Target, 4-carboxymuconolactone decarboxylase from Actinomycetota: MSDVAARGAAVRREVLGPDRADRPPEPFAEPFREWVLEAAWGRVWDRPGLDRRTRSCVTLAVLTALRCTDELEMHVEAALRNGVTPDEIAEVLLHTTVYAGAPAGNAAFAVASRVLSAQEERPA

Starting binder, a 115-residue nanobody (VHH): QLQLVESGGGLVQAGGSMRLSCAASRNVINYFMGWHRQAPGKQRELVAKIIGSWTKYADSVKGRFTISRDNTKNTVYLQMNSLKVEDTAVYYCVARETGQKPAYWGQGTQVTVSS

The site on the target comprised three stretches of helix and loop: L16 to D19, much of E77 to D87, and V115 to P123. It offered nonpolar side chains, charged groups and exposed backbone. Residues are numbered sequentially along each chain, not by an antibody scheme. All structures and effects on binding described here were computed rather than measured. Each variant was compared with the parent sequence, meaning the best design at that point.

## Variant 1: F32K

Under F32K, predicted binding to the target was far worse. In the parent sequence, F32 of CDR1 rested against target L80 and L116, whereas the lysine variant could not be placed reliably on the target. A flexible, charged side chain was probably a poor substitute for an aromatic ring beside these leucines. F32 was retained.

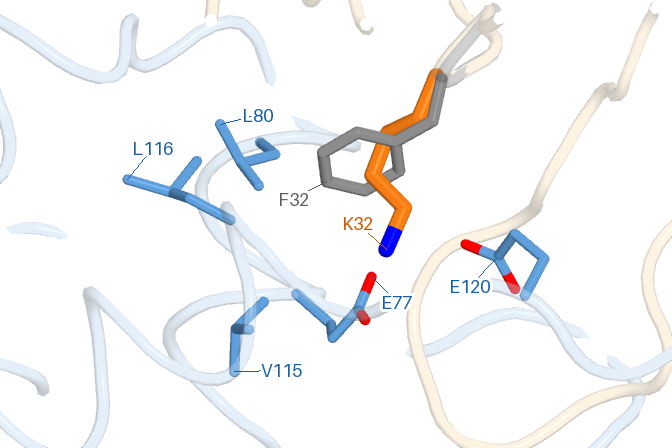
F32K overlaid on the parent pose near target L80 and L116, with the old side chain gray, the new one orange and target residues blue. Here and below, any dashes link polar atoms that lie close in one sampled model; a bond that most other predictions lack is treated as absent in the text.

## Variant 2: T98Q

The result for T98Q was that modelled binding deteriorated sharply. T98 in CDR3 had lain against target L80 and R81, with its backbone hydrogen-bonded to R81. The variant gave no dependable binding geometry and was set aside. Glutamine may have been too long for this close approach.

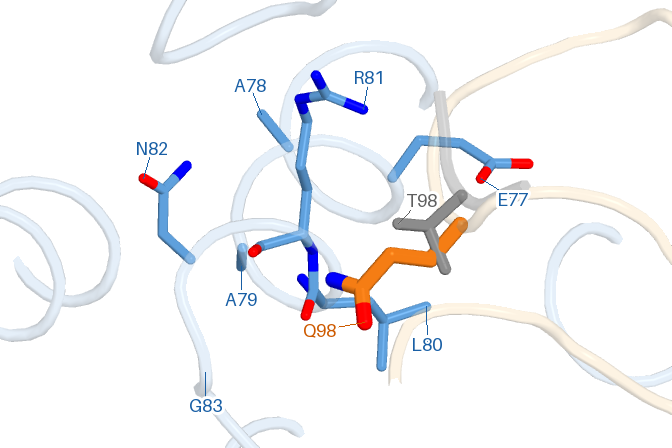
T98Q overlaid on the parent pose, with target E77, L80 and R81.

## Variant 3: K49N

With the parent sequence as the baseline, K49N greatly lowered predicted affinity. K49 in CDR2 had donated hydrogen bonds to the backbone of target L116 and A118. The variant's placement was uncertain, but asparagine is shorter and uncharged, and plausibly could not reach the carbonyls that the lysine amine engaged. K49 was kept.

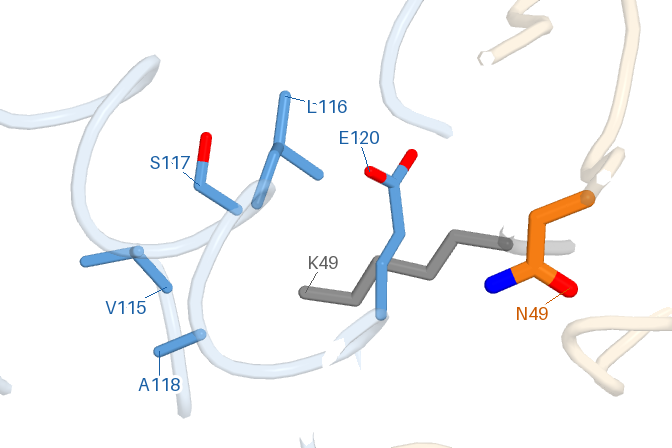
K49N beside target L116, S117 and A118.

## Variant 4: V94A

On this prediction, V94A made binding much weaker. V94, at the base of CDR3, had packed against target E120, which binder H36, R96, A103 and W105 also surrounded. No trustworthy complex emerged with alanine, and the mutation was dropped. Removing two methyl groups may have left a gap in this enclosure.

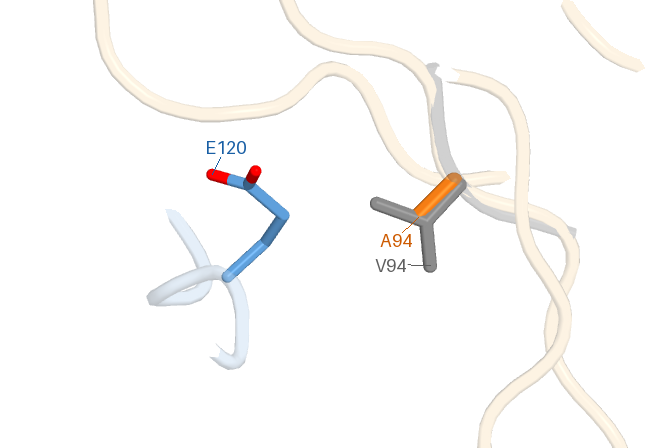
V94A superimposed on the parent pose beside target E120.

## Variant 5: T98E

What T98E produced was far weaker computed binding. The parent threonine contacted target L80 and R81, but the glutamate variant had no well-defined position and was not adopted. Although a negative charge might seem suited to R81, glutamate fared like the similarly sized glutamine, suggesting that shape mattered more than charge here.

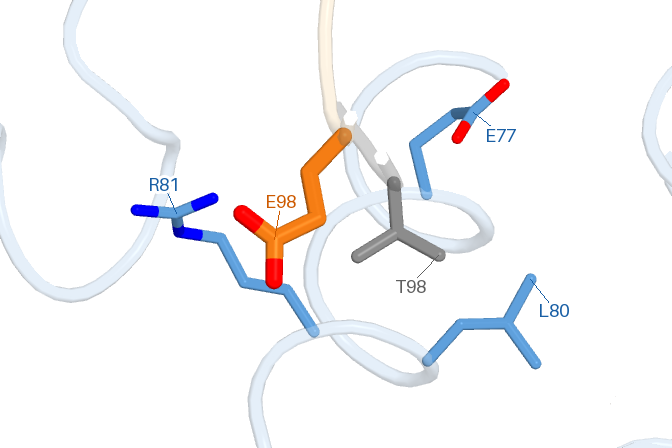
T98E superimposed on the parent pose, with target E77, L80 and R81.

## Variant 6: E97D

Under E97D, binding was predicted to be far worse. E97 in CDR3 had formed a salt bridge with target R81, and the variant could not be docked with confidence. Aspartate keeps the charge but is one methylene shorter, so the pairing probably depended on reach. E97 stayed.

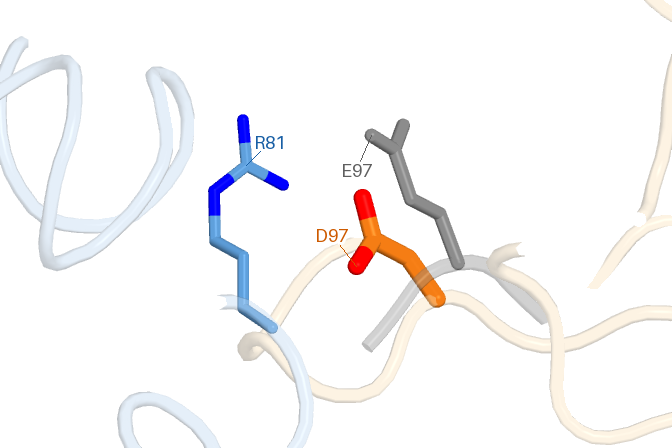
E97D laid onto the parent pose beside target R81.

## Variant 7: V94H

For V94H, the finding was a steep deterioration in expected binding. Valine had sat against target E120, while histidine yielded no reliable arrangement. Its larger, polar ring may have crowded the glutamate. Together with the alanine result, this suggested a narrow size tolerance, and V94 remained.

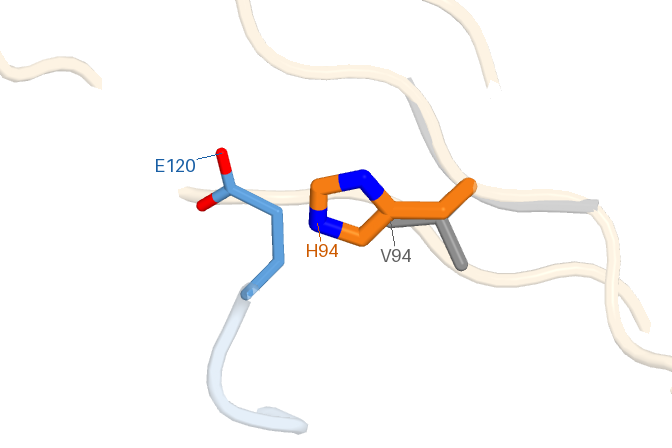
V94H laid onto the parent pose beside target E120.

## Variant 8: Q100L

Relative to the parent sequence, Q100L lowered modelled affinity by a wide margin. Q100 in CDR3 had run along target G17, P18 and D19 and hydrogen-bonded to the D19 backbone. The variant's binding mode was unresolved. Leucine offers similar bulk but no side-chain hydrogen bond, a likely disadvantage at this polar patch. Q100 was retained.

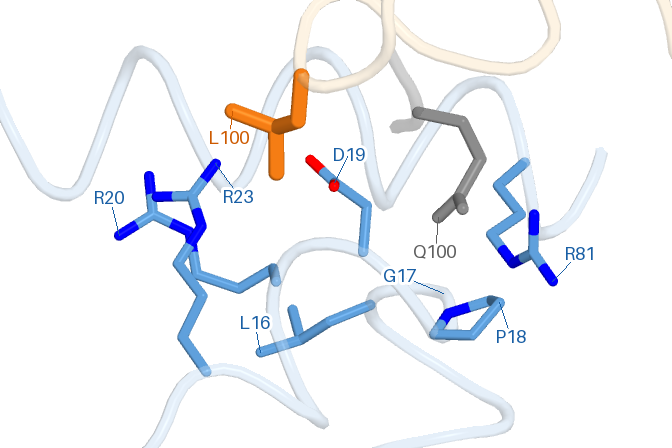
Q100L overlaid on the parent pose near target G17, P18 and D19.

## Variant 9: F32M

According to the prediction, F32M made binding much weaker. No dependable model showed whether methionine preserved the phenylalanine's contacts with target L80 and L116. Because methionine is also nonpolar, hydrophobicity alone appeared insufficient, and the flat, rigid ring probably mattered. The parent sequence was unchanged.

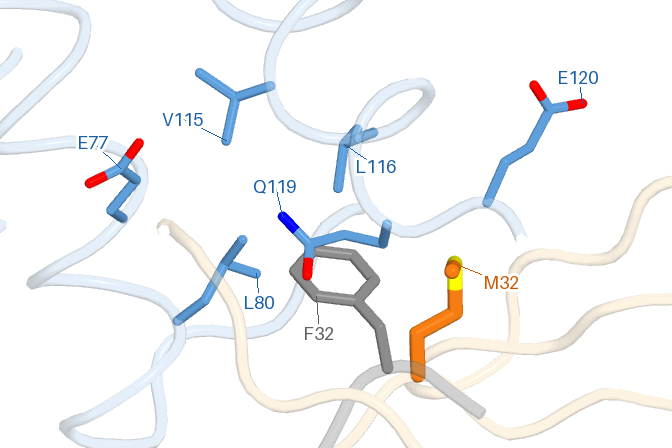
F32M near target L80, V115 and L116.

## Variant 10: G52Y

G52Y produced far tighter predicted binding. G52 in CDR2 had made no consistent target contact. Tyrosine packed against target L80, G83 and T85 and hydrogen-bonded to the L80 backbone. Its ring probably covered unused loop surface while its hydroxyl engaged an exposed backbone group. Elsewhere, binder Q100 and the backbone of binder K101 gained hydrogen bonds to target D19. This variant became the parent sequence.

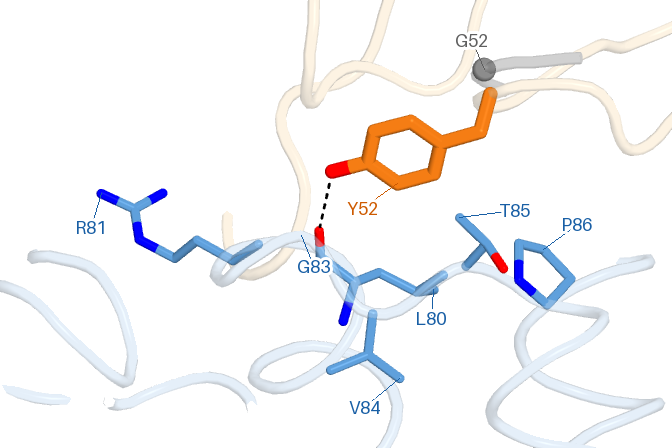
G52Y with target L80, G83 and T85.

## Variant 11: K49Y

Under K49Y, computed binding was far worse. Lysine had bonded to the backbone of target L116 and A118, and the tyrosine variant lacked a credible placement. Neither a short amide nor a bulky phenol had replaced it, which pointed to a need for a slender chain with a positive tip. K49 was again kept.

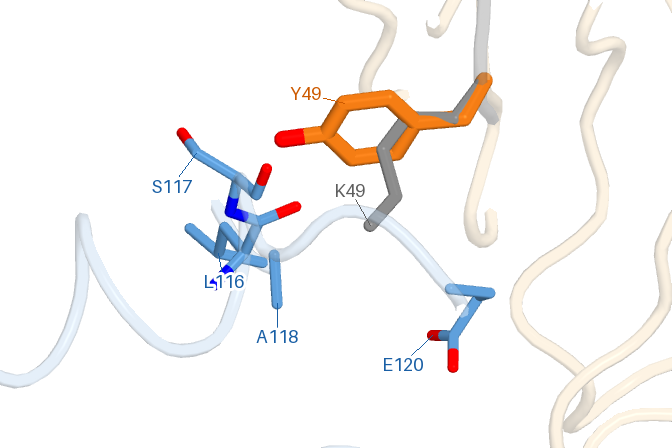
K49Y overlaid on the parent pose near target L116, S117 and A118.

## Variant 12: K56L

The result for K56L was that predicted binding improved. At this CDR2 position, both lysine and leucine lay against target S117. Binder Y52 lost its packing against target L80, and binder Q100 lost its hydrogen bond to the target D19 backbone, so the contacts did not explain the gain. Leucine may simply have been easier to shield from water than a charged side chain. K56L was carried forward with G52Y.

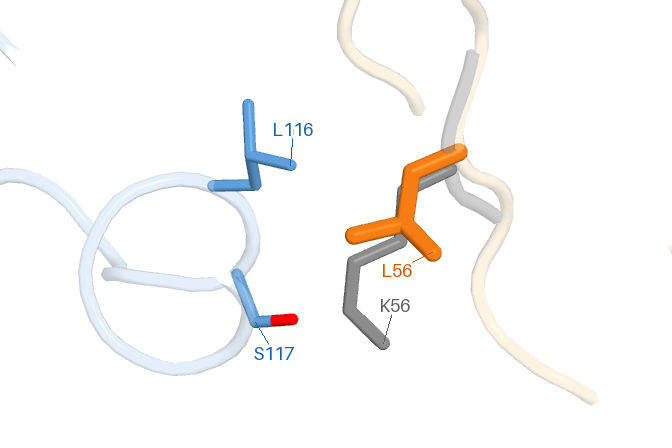
K56L beside target L116 and S117.

## Variant 13: K101R

With the parent sequence as the baseline, K101R left expected affinity about level. K101 in CDR3 had only grazed target D19, whereas arginine packed against it. Both residues are positive, and the fuller contact brought no evident benefit. The mutation was not adopted.

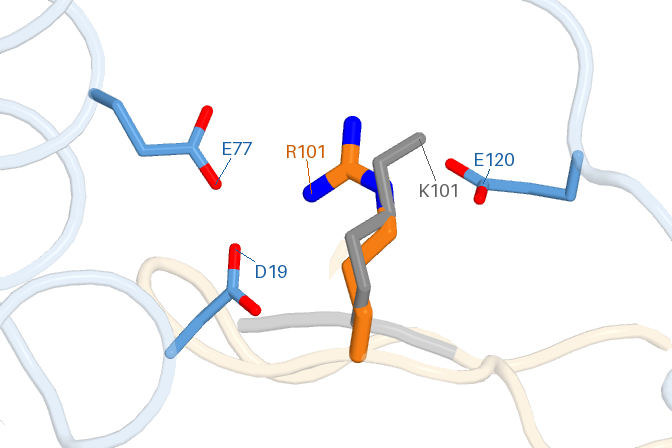
K101R with target D19, E77 and E120.

## Variant 14: G99N

On this prediction, G99N made binding weaker. G99 in CDR3 had hydrogen-bonded through its backbone to target E77. Asparagine kept that bond, packed against E77 and bonded to the backbone of target L16. Binder Y52 also regained its packing against target L80, and binder Q100 gained bonds to the backbone of target L16 and D19. These additions did not account for the decline, which might have reflected loop strain or the cost of burying an amide. G99 was retained.

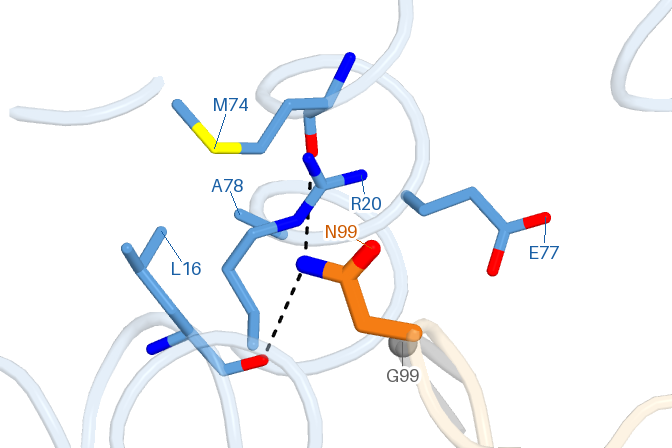
G99N among target L16, R20, M74 and E77.

## Variant 15: T98P

What T98P produced was tighter modelled binding. Like threonine, proline lay against target L80 and R81 and kept the backbone hydrogen bond to R81. Binder Q100 recovered its bond to the target D19 backbone. Unlike glutamine and glutamate, proline is compact, and its ring may have steadied CDR3 without crowding the target. T98P joined G52Y+K56L in the parent sequence.

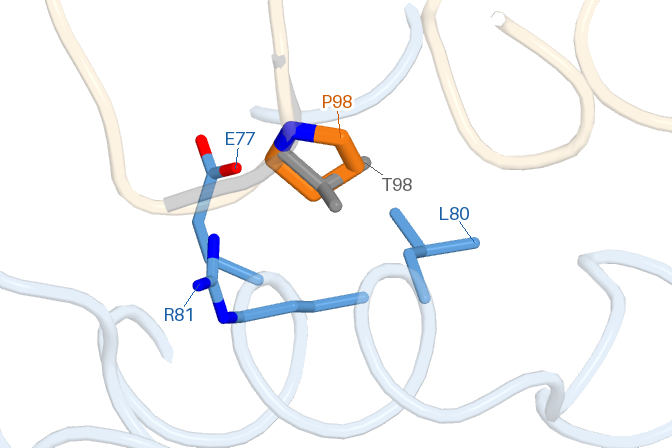
T98P with target E77, L80 and R81.

## Variant 16: F32I

Under F32I, predicted binding was far worse. Phenylalanine had still contacted target L80 and L116, and the isoleucine variant could not be positioned with any certainty. As with lysine and methionine, a nonaromatic side chain seemed unable to reproduce the ring's fit. F32 stayed.

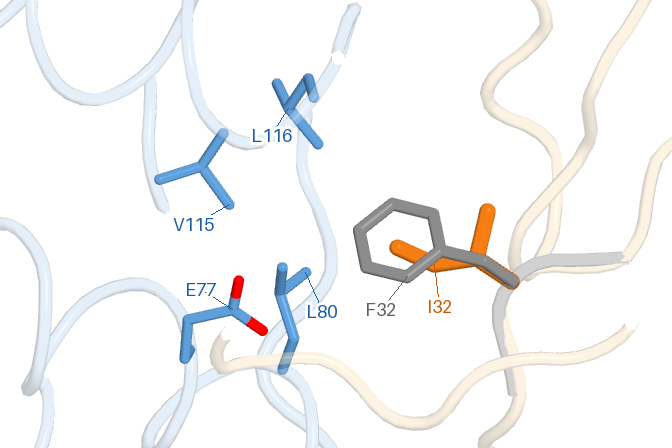
F32I superimposed on the parent pose near target L80, V115 and L116.

## Variant 17: I29K

For I29K, computed binding held about steady. Neither residue at this CDR1 position made a persistent target contact, which probably explained why so large a chemical change was tolerated. Binder Y52 gained contact with target P86 without a clear benefit, and the mutation was not carried forward.

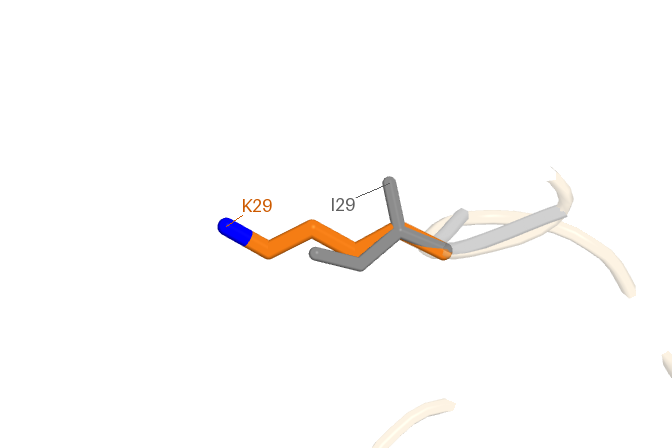
I29K, with no target residue close enough to be drawn.

## The highest-ranked design

The best design overall carried G52Y+K56L+T98P. Its interface was modelled with confidence, and it was predicted to bind far better than the starting nanobody.

Final sequence: QLQLVESGGGLVQAGGSMRLSCAASRNVINYFMGWHRQAPGKQRELVAKIIYSWTLYADSVKGRFTISRDNTKNTVYLQMNSLKVEDTAVYYCVAREPGQKPAYWGQGTQVTVSS

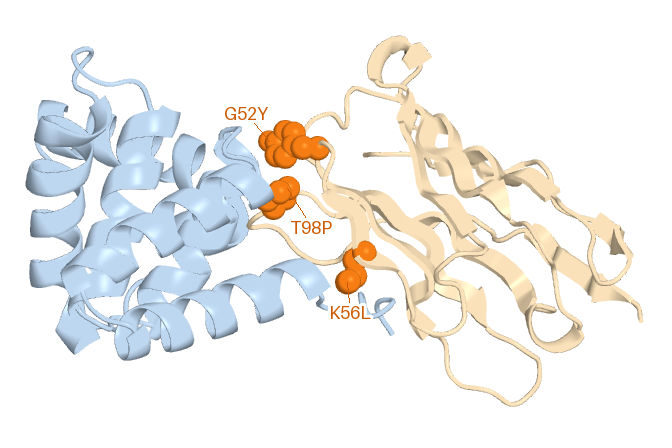
The whole final complex, with the target pale blue, the binder pale orange and the side chains of G52Y+K56L+T98P as orange spheres.

## What the predictions favored

Around target L80, the predictions favored aromatic binder residues. F32 spanned target L80 and L116, and Y52, which gave the largest gain, covered target G83 and T85 while hydrogen-bonding to the nearby backbone. Binder position 98 called for a compact residue, with proline ahead of threonine. Beside target S117, leucine was preferred to lysine at binder position 56, for reasons the contacts left open.

The polar contacts appeared to depend on reach and hydrogen bonding. The predictions favored binder K49 for the backbone of target L116 and A118, binder E97 for target R81, and binder Q100 for target D19. Against target E120, binder V94 ranked far above both a smaller and a larger residue. Binder R96 formed salt bridges with target E77 and E120, and binder I51, W54 and framework residues H36, L46 and W105 added packing, but these positions were not varied.

Within the binder, the predictions argued against nonaromatic residues at 32, long polar side chains at 98, a size change at 94, a shorter acid at 97, and replacement of K49, G99 or Q100. The mutations tried at 29 and 101 made little difference. Extra contacts alone did not ensure a better ranking, and the favored design kept these closely fitted side chains while adding a tyrosine where glycine had left target surface uncovered.